# Shaping a nanobody for the molybdopterin synthase sulfur carrier subunit

The nanobody covers a surface of β-strands, adjoining loops and a short stretch of helix on its target, the bacterial molybdopterin synthase sulfur carrier subunit.

Target sequence: MKISVRLFGTLGRNRPDYEPAATGFEIEIPENAKVGDLLAHLKIVESDRAVVAINARVLKPDDILPSGAVVHVFQSVFGG

Starting nanobody: QVQLQESGGGLVQAGGSLRLSCAASGSIRGMHILGWYRQAPGKLRELVAAIIEGEPPVYADSVKGRFTISRDNAKNTVYLQMNSLKAEDTAVYYCNALRETYEGDYNYWGQGTQVTVSS

Modelled complex:
Amino acid sequence: MKISVRLFGTLGRNRPDYEPAATGFEIEIPENAKVGDLLAHLKIVESDRAVVAINARVLKPDDILPSGAVVHVFQSVFGG
Amino acid sequence: QVQLQESGGGLVQAGGSLRLSCAASGSIRGMHILGWYRQAPGKLRELVAAIIEGEPPVYADSVKGRFTISRDNAKNTVYLQMNSLKAEDTAVYYCNALRETYEGDYNYWGQGTQVTVSS
Repeated sequence: MKISVRLFGTLGRNRPDYEPAATGFEIEIPENAKVGDLLAHLKIVESDRAVVAINARVLKPDDILPSGAVVHVFQSVFGG
Repeated sequence: QVQLQESGGGLVQAGGSLRLSCAASGSIRGMHILGWYRQAPGKLRELVAAIIEGEPPVYADSVKGRFTISRDNAKNTVYLQMNSLKAEDTAVYYCNALRETYEGDYNYWGQGTQVTVSS
């Protein structure tokens, strides 16, 4: 299934396929993938303190990603 | 450089309301994310609510329907209206503003304001 991802803060840095301040990028992931599977695919580790939001809701790693989702990923703690 | 200063915290009984304000020393127009986070003793800082540019506001499940984030660009201020407060809402509340640019990120945090909800 296809989903759109927008990364914020340092999560988007040093990614060759990601342009900061852009509308995000599209990825292909397995059907019924969880939020945790997405974070692993993006190589976002627990120390990044990522917050995942879809449809105005904060999601947890065990939540299922809806097909065609627009996913916003940002950090809850992050140096200035 | 933008500085953020929270106000409006305090002691309130369960079921009560508070309105937090976050005054910025510069323009909040053009910020990609404006948000409120909270940290209770012994817990990690968690997102409470955020305004993401071009999107409806985002809320944590624990506060949805009770809290409302808003902003006033003319006053360079972000608000968090907190209704139906519970003891579990006791925490230090932090304001956050993020602007991404091609050359780097500008990420600003306030110093926090204590909210204490007595049961």

All structures here are computer models, and the effects on binding are predicted from them rather than measured. Each step alters the incumbent, the best nanobody so far. Numbering is sequential along each chain and follows no antibody scheme.

## Step 1: V58Y

Q: What does V58Y do in CDR2?

A: Predicted binding is reduced, and the starting design stays. Binder Val58 rests against target Ala53, Ala56 and Arg57, whereas the variant cannot be placed reliably. A rigid aromatic ring may be too bulky for this patch.

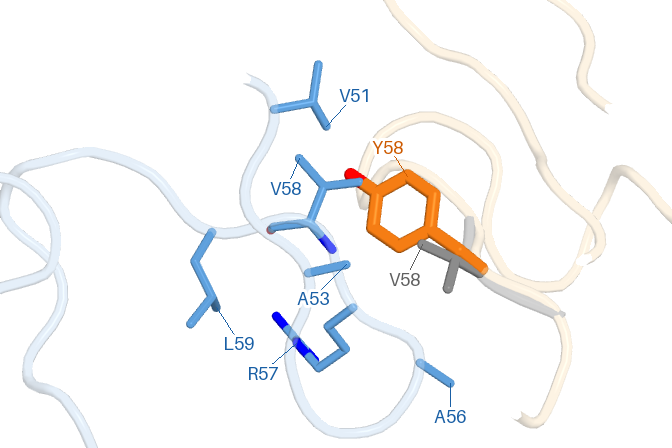
V58Y is overlaid on the earlier pose, with the old side chain gray, the new one orange and target residues, including Ala53, Ala56 and Arg57, blue. Throughout, dashed lines are the polar contacts of just the one model drawn; the description keeps to bonds found in a majority of the models.

## Step 2: E100F

Q: How does E100F fare in CDR3?

A: It is predicted to be harmful and is dropped. Binder Glu100 lies against target Phe8 and hydrogen-bonds to the target's Gly9 backbone. A phenylalanine side chain cannot make that bond, which may explain the variant's uncertain pose.

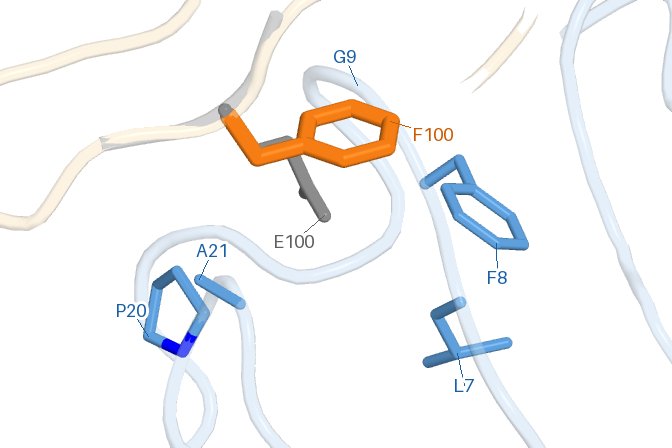
E100F is overlaid on the earlier pose near target Phe8 and Gly9.

## Step 3: Y59K

Q: What follows from Y59K in CDR2?

A: Predicted binding is improved, making this the incumbent. Like the tyrosine, lysine only grazes target Ala56, Arg57 and Val58. Elsewhere, binder Tyr102 gains contact with target Pro20, while binder Asp61 loses its salt bridge to target Arg57. These mixed changes offer no clear explanation.

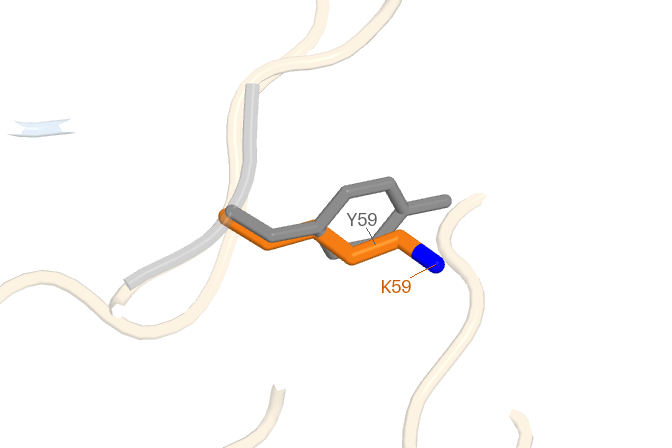
Y59K is shown with no target residue near enough to draw.

## Step 4: E100K and D105R

Q: What happens when E100K and D105R reverse two CDR3 charges?

A: The predicted effect is strongly negative, so neither is kept. Binder Glu100 contacts target Phe8 and hydrogen-bonds to target Gly9 and Tyr18, while binder Asp105 forms a salt bridge with target Arg13. No dependable pose emerges for the variant. Repulsion from that arginine is plausible, though the substitutions cannot be judged separately.

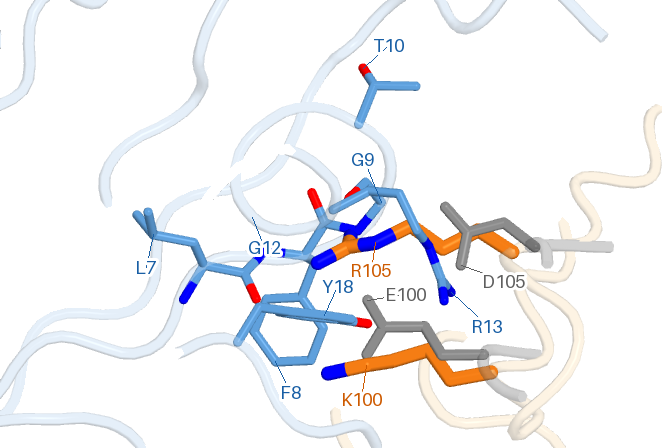
E100K and D105R are overlaid on the earlier pose near target Phe8, Gly9, Arg13 and Tyr18.

## Step 5: A50S and Y102K

Q: How do A50S in CDR2 and Y102K in CDR3 perform together?

A: The pair underperforms in silico and is set aside. Binder Ala50 brushes target Phe74, and binder Tyr102 leans on target Pro20. The variant's placement is uncertain, but either substitution could remove useful nonpolar surface.

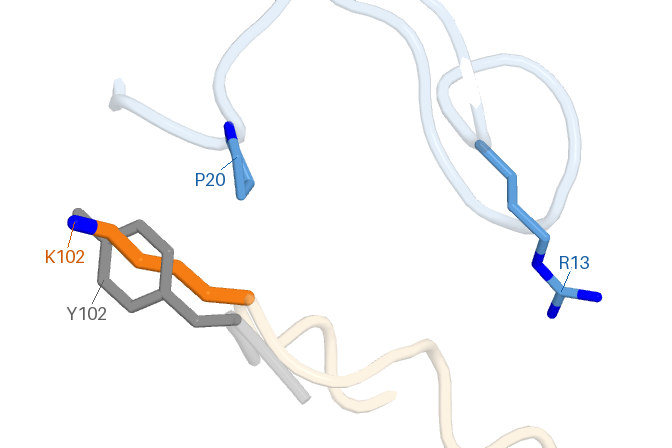
Y102K appears beside target Arg13 and Pro20.

## Step 6: N107R

Q: What is the effect of N107R in CDR3?

A: It is predicted to impair binding, and the incumbent stands. Binder Asn107 sits against target Phe78, in a loop. The longer, charged arginine may fit poorly there, although no trustworthy pose is available to show this.

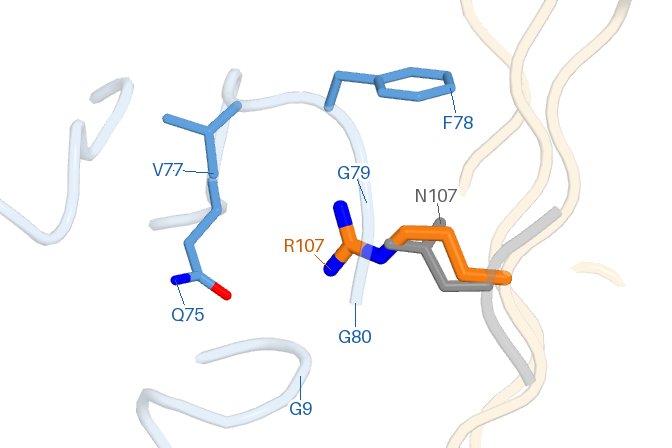
N107R appears with target Val77, Phe78 and Gly79.

## Step 7: L98F

Q: How does the design respond to L98F in CDR3?

A: The substitution is predicted to be helpful and is carried forward. Leucine only skims target Phe8 and Gly9, whereas phenylalanine packs against that Phe8, probably because its larger ring reaches further. Binder Val58 also gains contact with target Arg57, and binder Lys59 gains backbone hydrogen bonds to target Ala56 and Val58. Binder Ile52 loses contact with target Phe8.

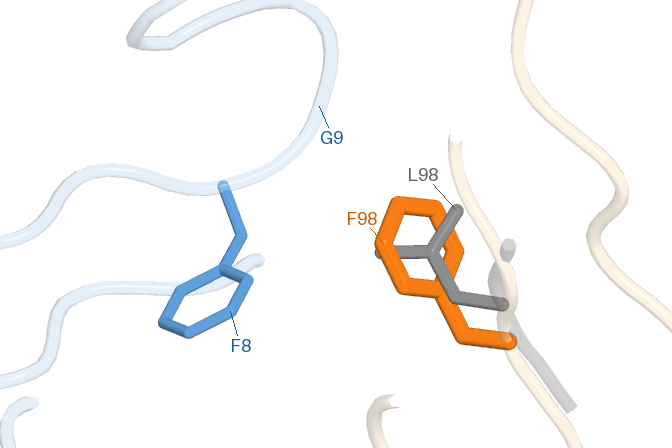
L98F is shown beside target Phe8 and Gly9.

## Step 8: E55H and D105E

Q: What comes of pairing E55H in CDR2 with D105E in CDR3?

A: Predicted binding is greatly reduced, and both are discarded. In the incumbent, binder Glu55 contacts target His72, and binder Asp105 pairs with target Arg13. The variant has no reliable pose. The salt bridge may be sensitive to side-chain length, or histidine may be a poor neighbour for target His72.

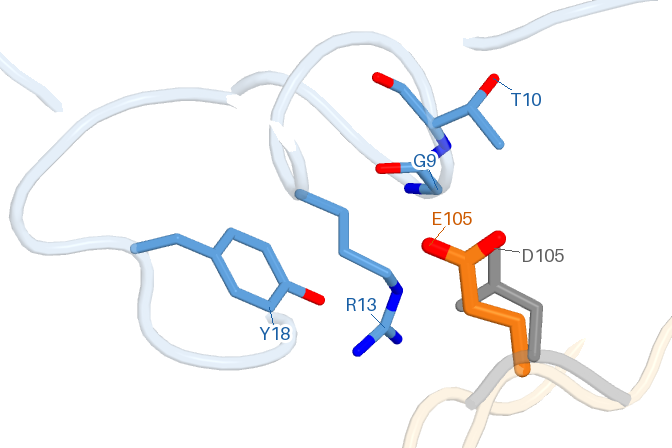
D105E is overlaid on the earlier pose near target Gly9 and Arg13.

## Step 9: P57W and E100M

Q: How do P57W in CDR2 and E100M in CDR3 fare?

A: Together they are predicted to be very harmful and are dropped. Binder Pro57 hardly meets target Ala56, but binder Glu100 contacts target Phe8 and Pro20 and hydrogen-bonds to target Tyr18 and the backbone of target Gly9 and Ala21. Losing those bonds could explain the unresolved pose, as could reshaping CDR2.

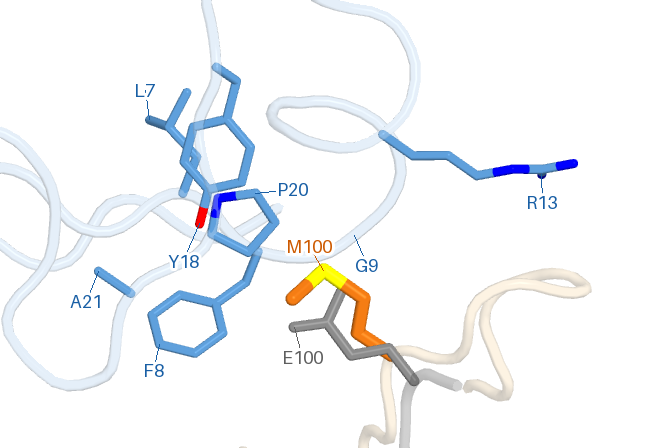
E100M appears among target Phe8, Gly9, Tyr18, Pro20 and Ala21.

## Step 10: V58M

Q: What does V58M do in CDR2?

A: The predicted effect is negative, so valine stays. Methionine keeps contact with target Ala53 and Ala56 and trades target Arg57 for target Val58 and Phe74. Binder His32 loses contact with target Ala21, and binder Lys59 loses its backbone bond to target Val58. In this design, those losses may outweigh the new packing.

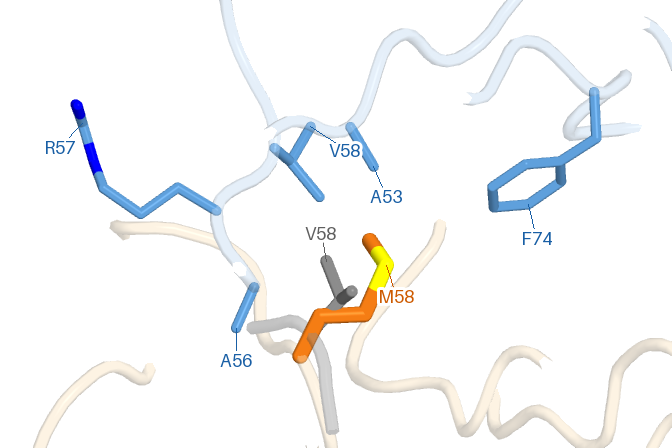
V58M is shown with target Ala53, Ala56, Arg57, Val58 and Phe74.

## Step 11: E100N

Q: What happens with E100N in CDR3?

A: It is predicted to impair binding severely and is rejected. The variant cannot be positioned with confidence. Asparagine is polar but shorter and uncharged, so it probably cannot reproduce glutamate's hydrogen bonds to target Gly9, Tyr18 and Ala21.

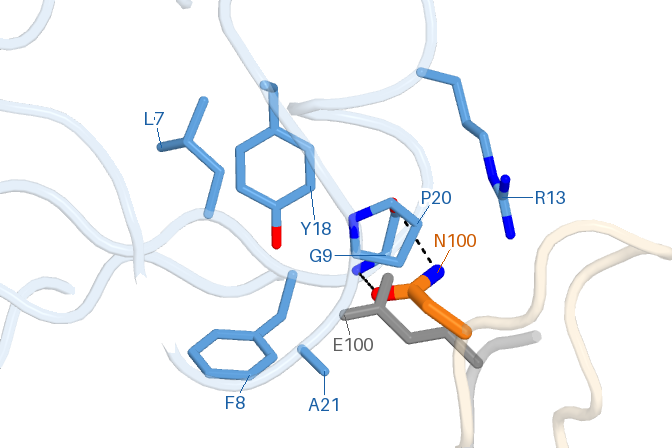
E100N is shown near target Gly9, Tyr18 and Ala21.

## Step 12: V58M and G104A

Q: What results from combining V58M in CDR2 with G104A in CDR3?

A: The pair outperforms the incumbent in silico and replaces it. Binder Met58 keeps target Ala53 and Ala56 and exchanges target Arg57 for Phe74. Binder Ala104 retains glycine's backbone hydrogen bond to target Arg13. Binder Ile52 regains target Phe8, and binder Asp61 forms a salt bridge with target Lys60. Binder His32 loses target Ala21, and binder Lys59 loses its backbone bonds to the target.

Only G104A separates this variant from that of step 10, so alanine is predicted to help alongside methionine, perhaps by stiffening CDR3.

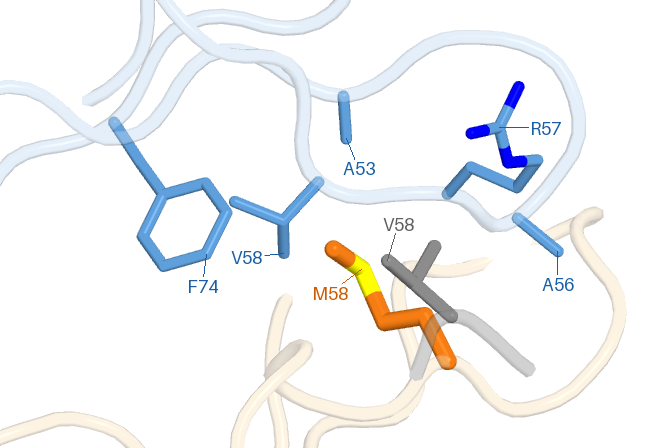
V58M appears beside target Ala53, Ala56 and Phe74.

## Step 13: I33M

Q: How does I33M perform in CDR1?

A: Predicted binding is sharply reduced, and isoleucine remains. Binder Ile33 nestles against target Phe8 and Phe74, while the variant lacks a convincing pose. These rings may suit a compact, branched side chain better than a flexible one.

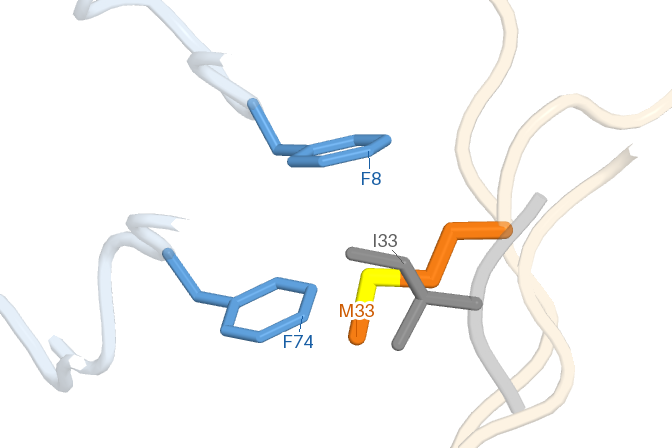
I33M is shown with target Phe8 and Phe74.

## Step 14: P56L and K59D

Q: What do P56L and K59D do together in CDR2?

A: They are predicted to improve binding, and both are kept. Proline packs against target Ala56, which leucine only brushes. Lysine grazes target Ala56 and Val58, and aspartate only the latter. These lighter contacts do not explain the gain, and neither substitution can be credited alone.

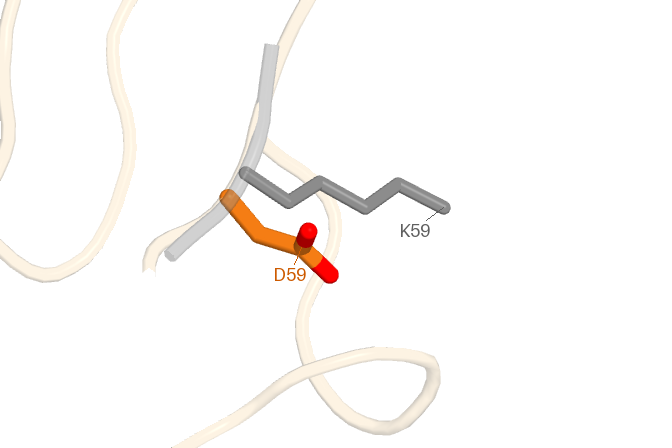
K59D is shown without target residues, as none lies close enough.

## Step 15: P57L

Q: What follows from P57L in CDR2?

A: It underperforms badly in silico and is dropped. Binder Pro57 has only marginal contact with target Ala56, yet the variant's pose is unreliable. Proline's ring may matter by holding the loop in shape.

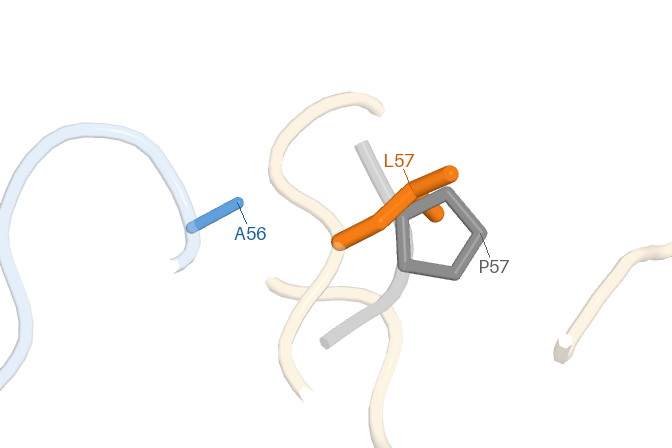
P57L appears near target Ala56.

## Step 16: E100L

Q: How does E100L fare in CDR3?

A: Its predicted effect is strongly negative, leaving the incumbent in place. Binder Glu100 touches target Phe8 and Ala21 and bonds to the target's Gly9 backbone. The variant yields no secure pose, suggesting that nonpolar packing cannot replace the carboxylate.

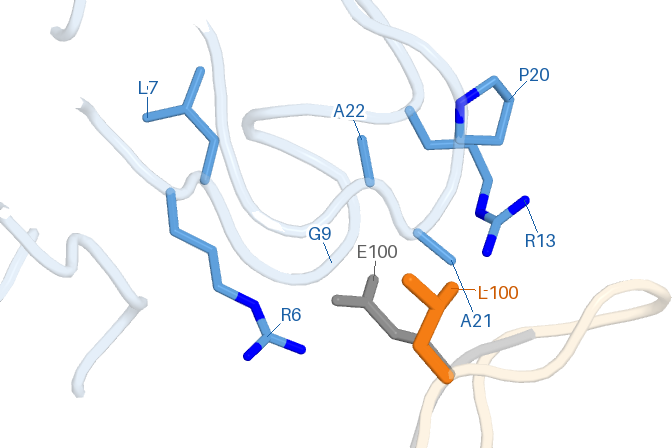
E100L is overlaid on the earlier pose near target Gly9, Arg13 and Ala21.

## Step 17: M58V

Q: What happens when M58V returns valine to CDR2?

A: Predicted binding is reduced, so methionine stays. Valine keeps target Ala56 and Val58 and gains target Arg57, but loses target Ala53 and Phe74. Methionine's reach seems useful here, and the contrast with step 10 suggests that its value depends on the other substitutions present.

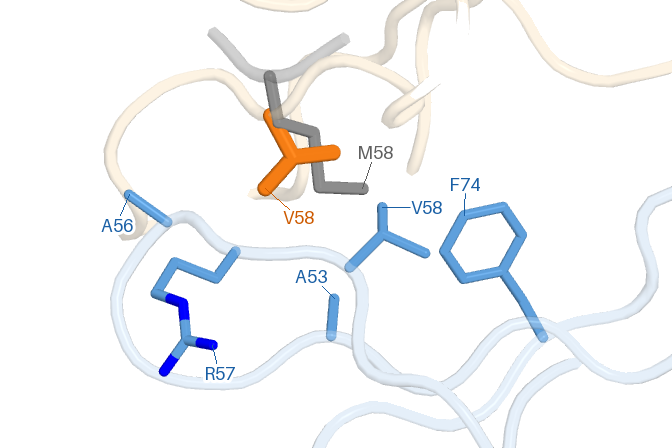
M58V is shown with target Ala53, Ala56, Arg57, Val58 and Phe74.

## The final design

The best design comes from step 14 and carries P56L, V58M, Y59D, L98F and G104A relative to the start. Its predicted binding is greatly improved, and its interface is modelled with confidence.

Final sequence: QVQLQESGGGLVQAGGSLRLSCAASGSIRGMHILGWYRQAPGKLRELVAAIIEGELPMDADSVKGRFTISRDNAKNTVYLQMNSLKAEDTAVYYCNAFRETYEADYNYWGQGTQVTVSS

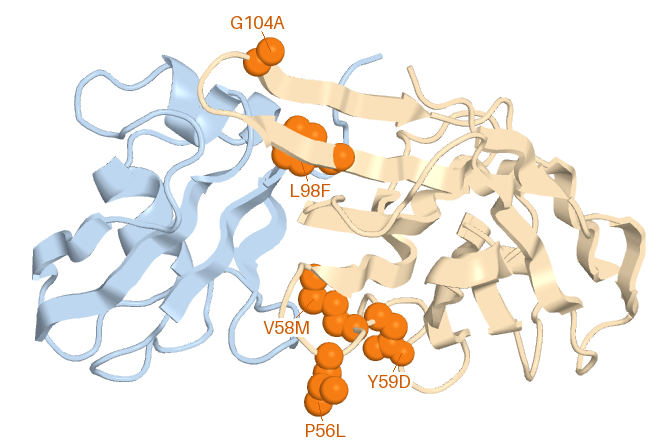
The final complex shows the target in pale blue, the binder in pale orange and side chains that differ from the start as orange spheres.

## What this target wants from a binder

The predictions favor hydrophobic cover for target Phe8 and Phe74. Binder Ile33 and Ile52 touch both rings, aromatic Phe98 meets the first, and framework Leu47 the second. Binder Met58 extends this cover to target Ala53 and Ala56, but is favored only in designs that also carry Ala104.

Beside this patch, the predictions favor acidic binder residues: Glu100 for the target's Gly9 backbone and Asp105 for target Arg13, although Asp105 is only changed in paired substitutions. They also favor keeping a small polar Asn107 against target Phe78, and a rigid Pro57 in the binder's CDR2.

The binder substitutions most worth avoiding are replacements of Glu100, all of which underperform here, along with methionine at 33 and leucine at 57. Tyrosine at 58 and arginine at 107 are also predicted to be harmful.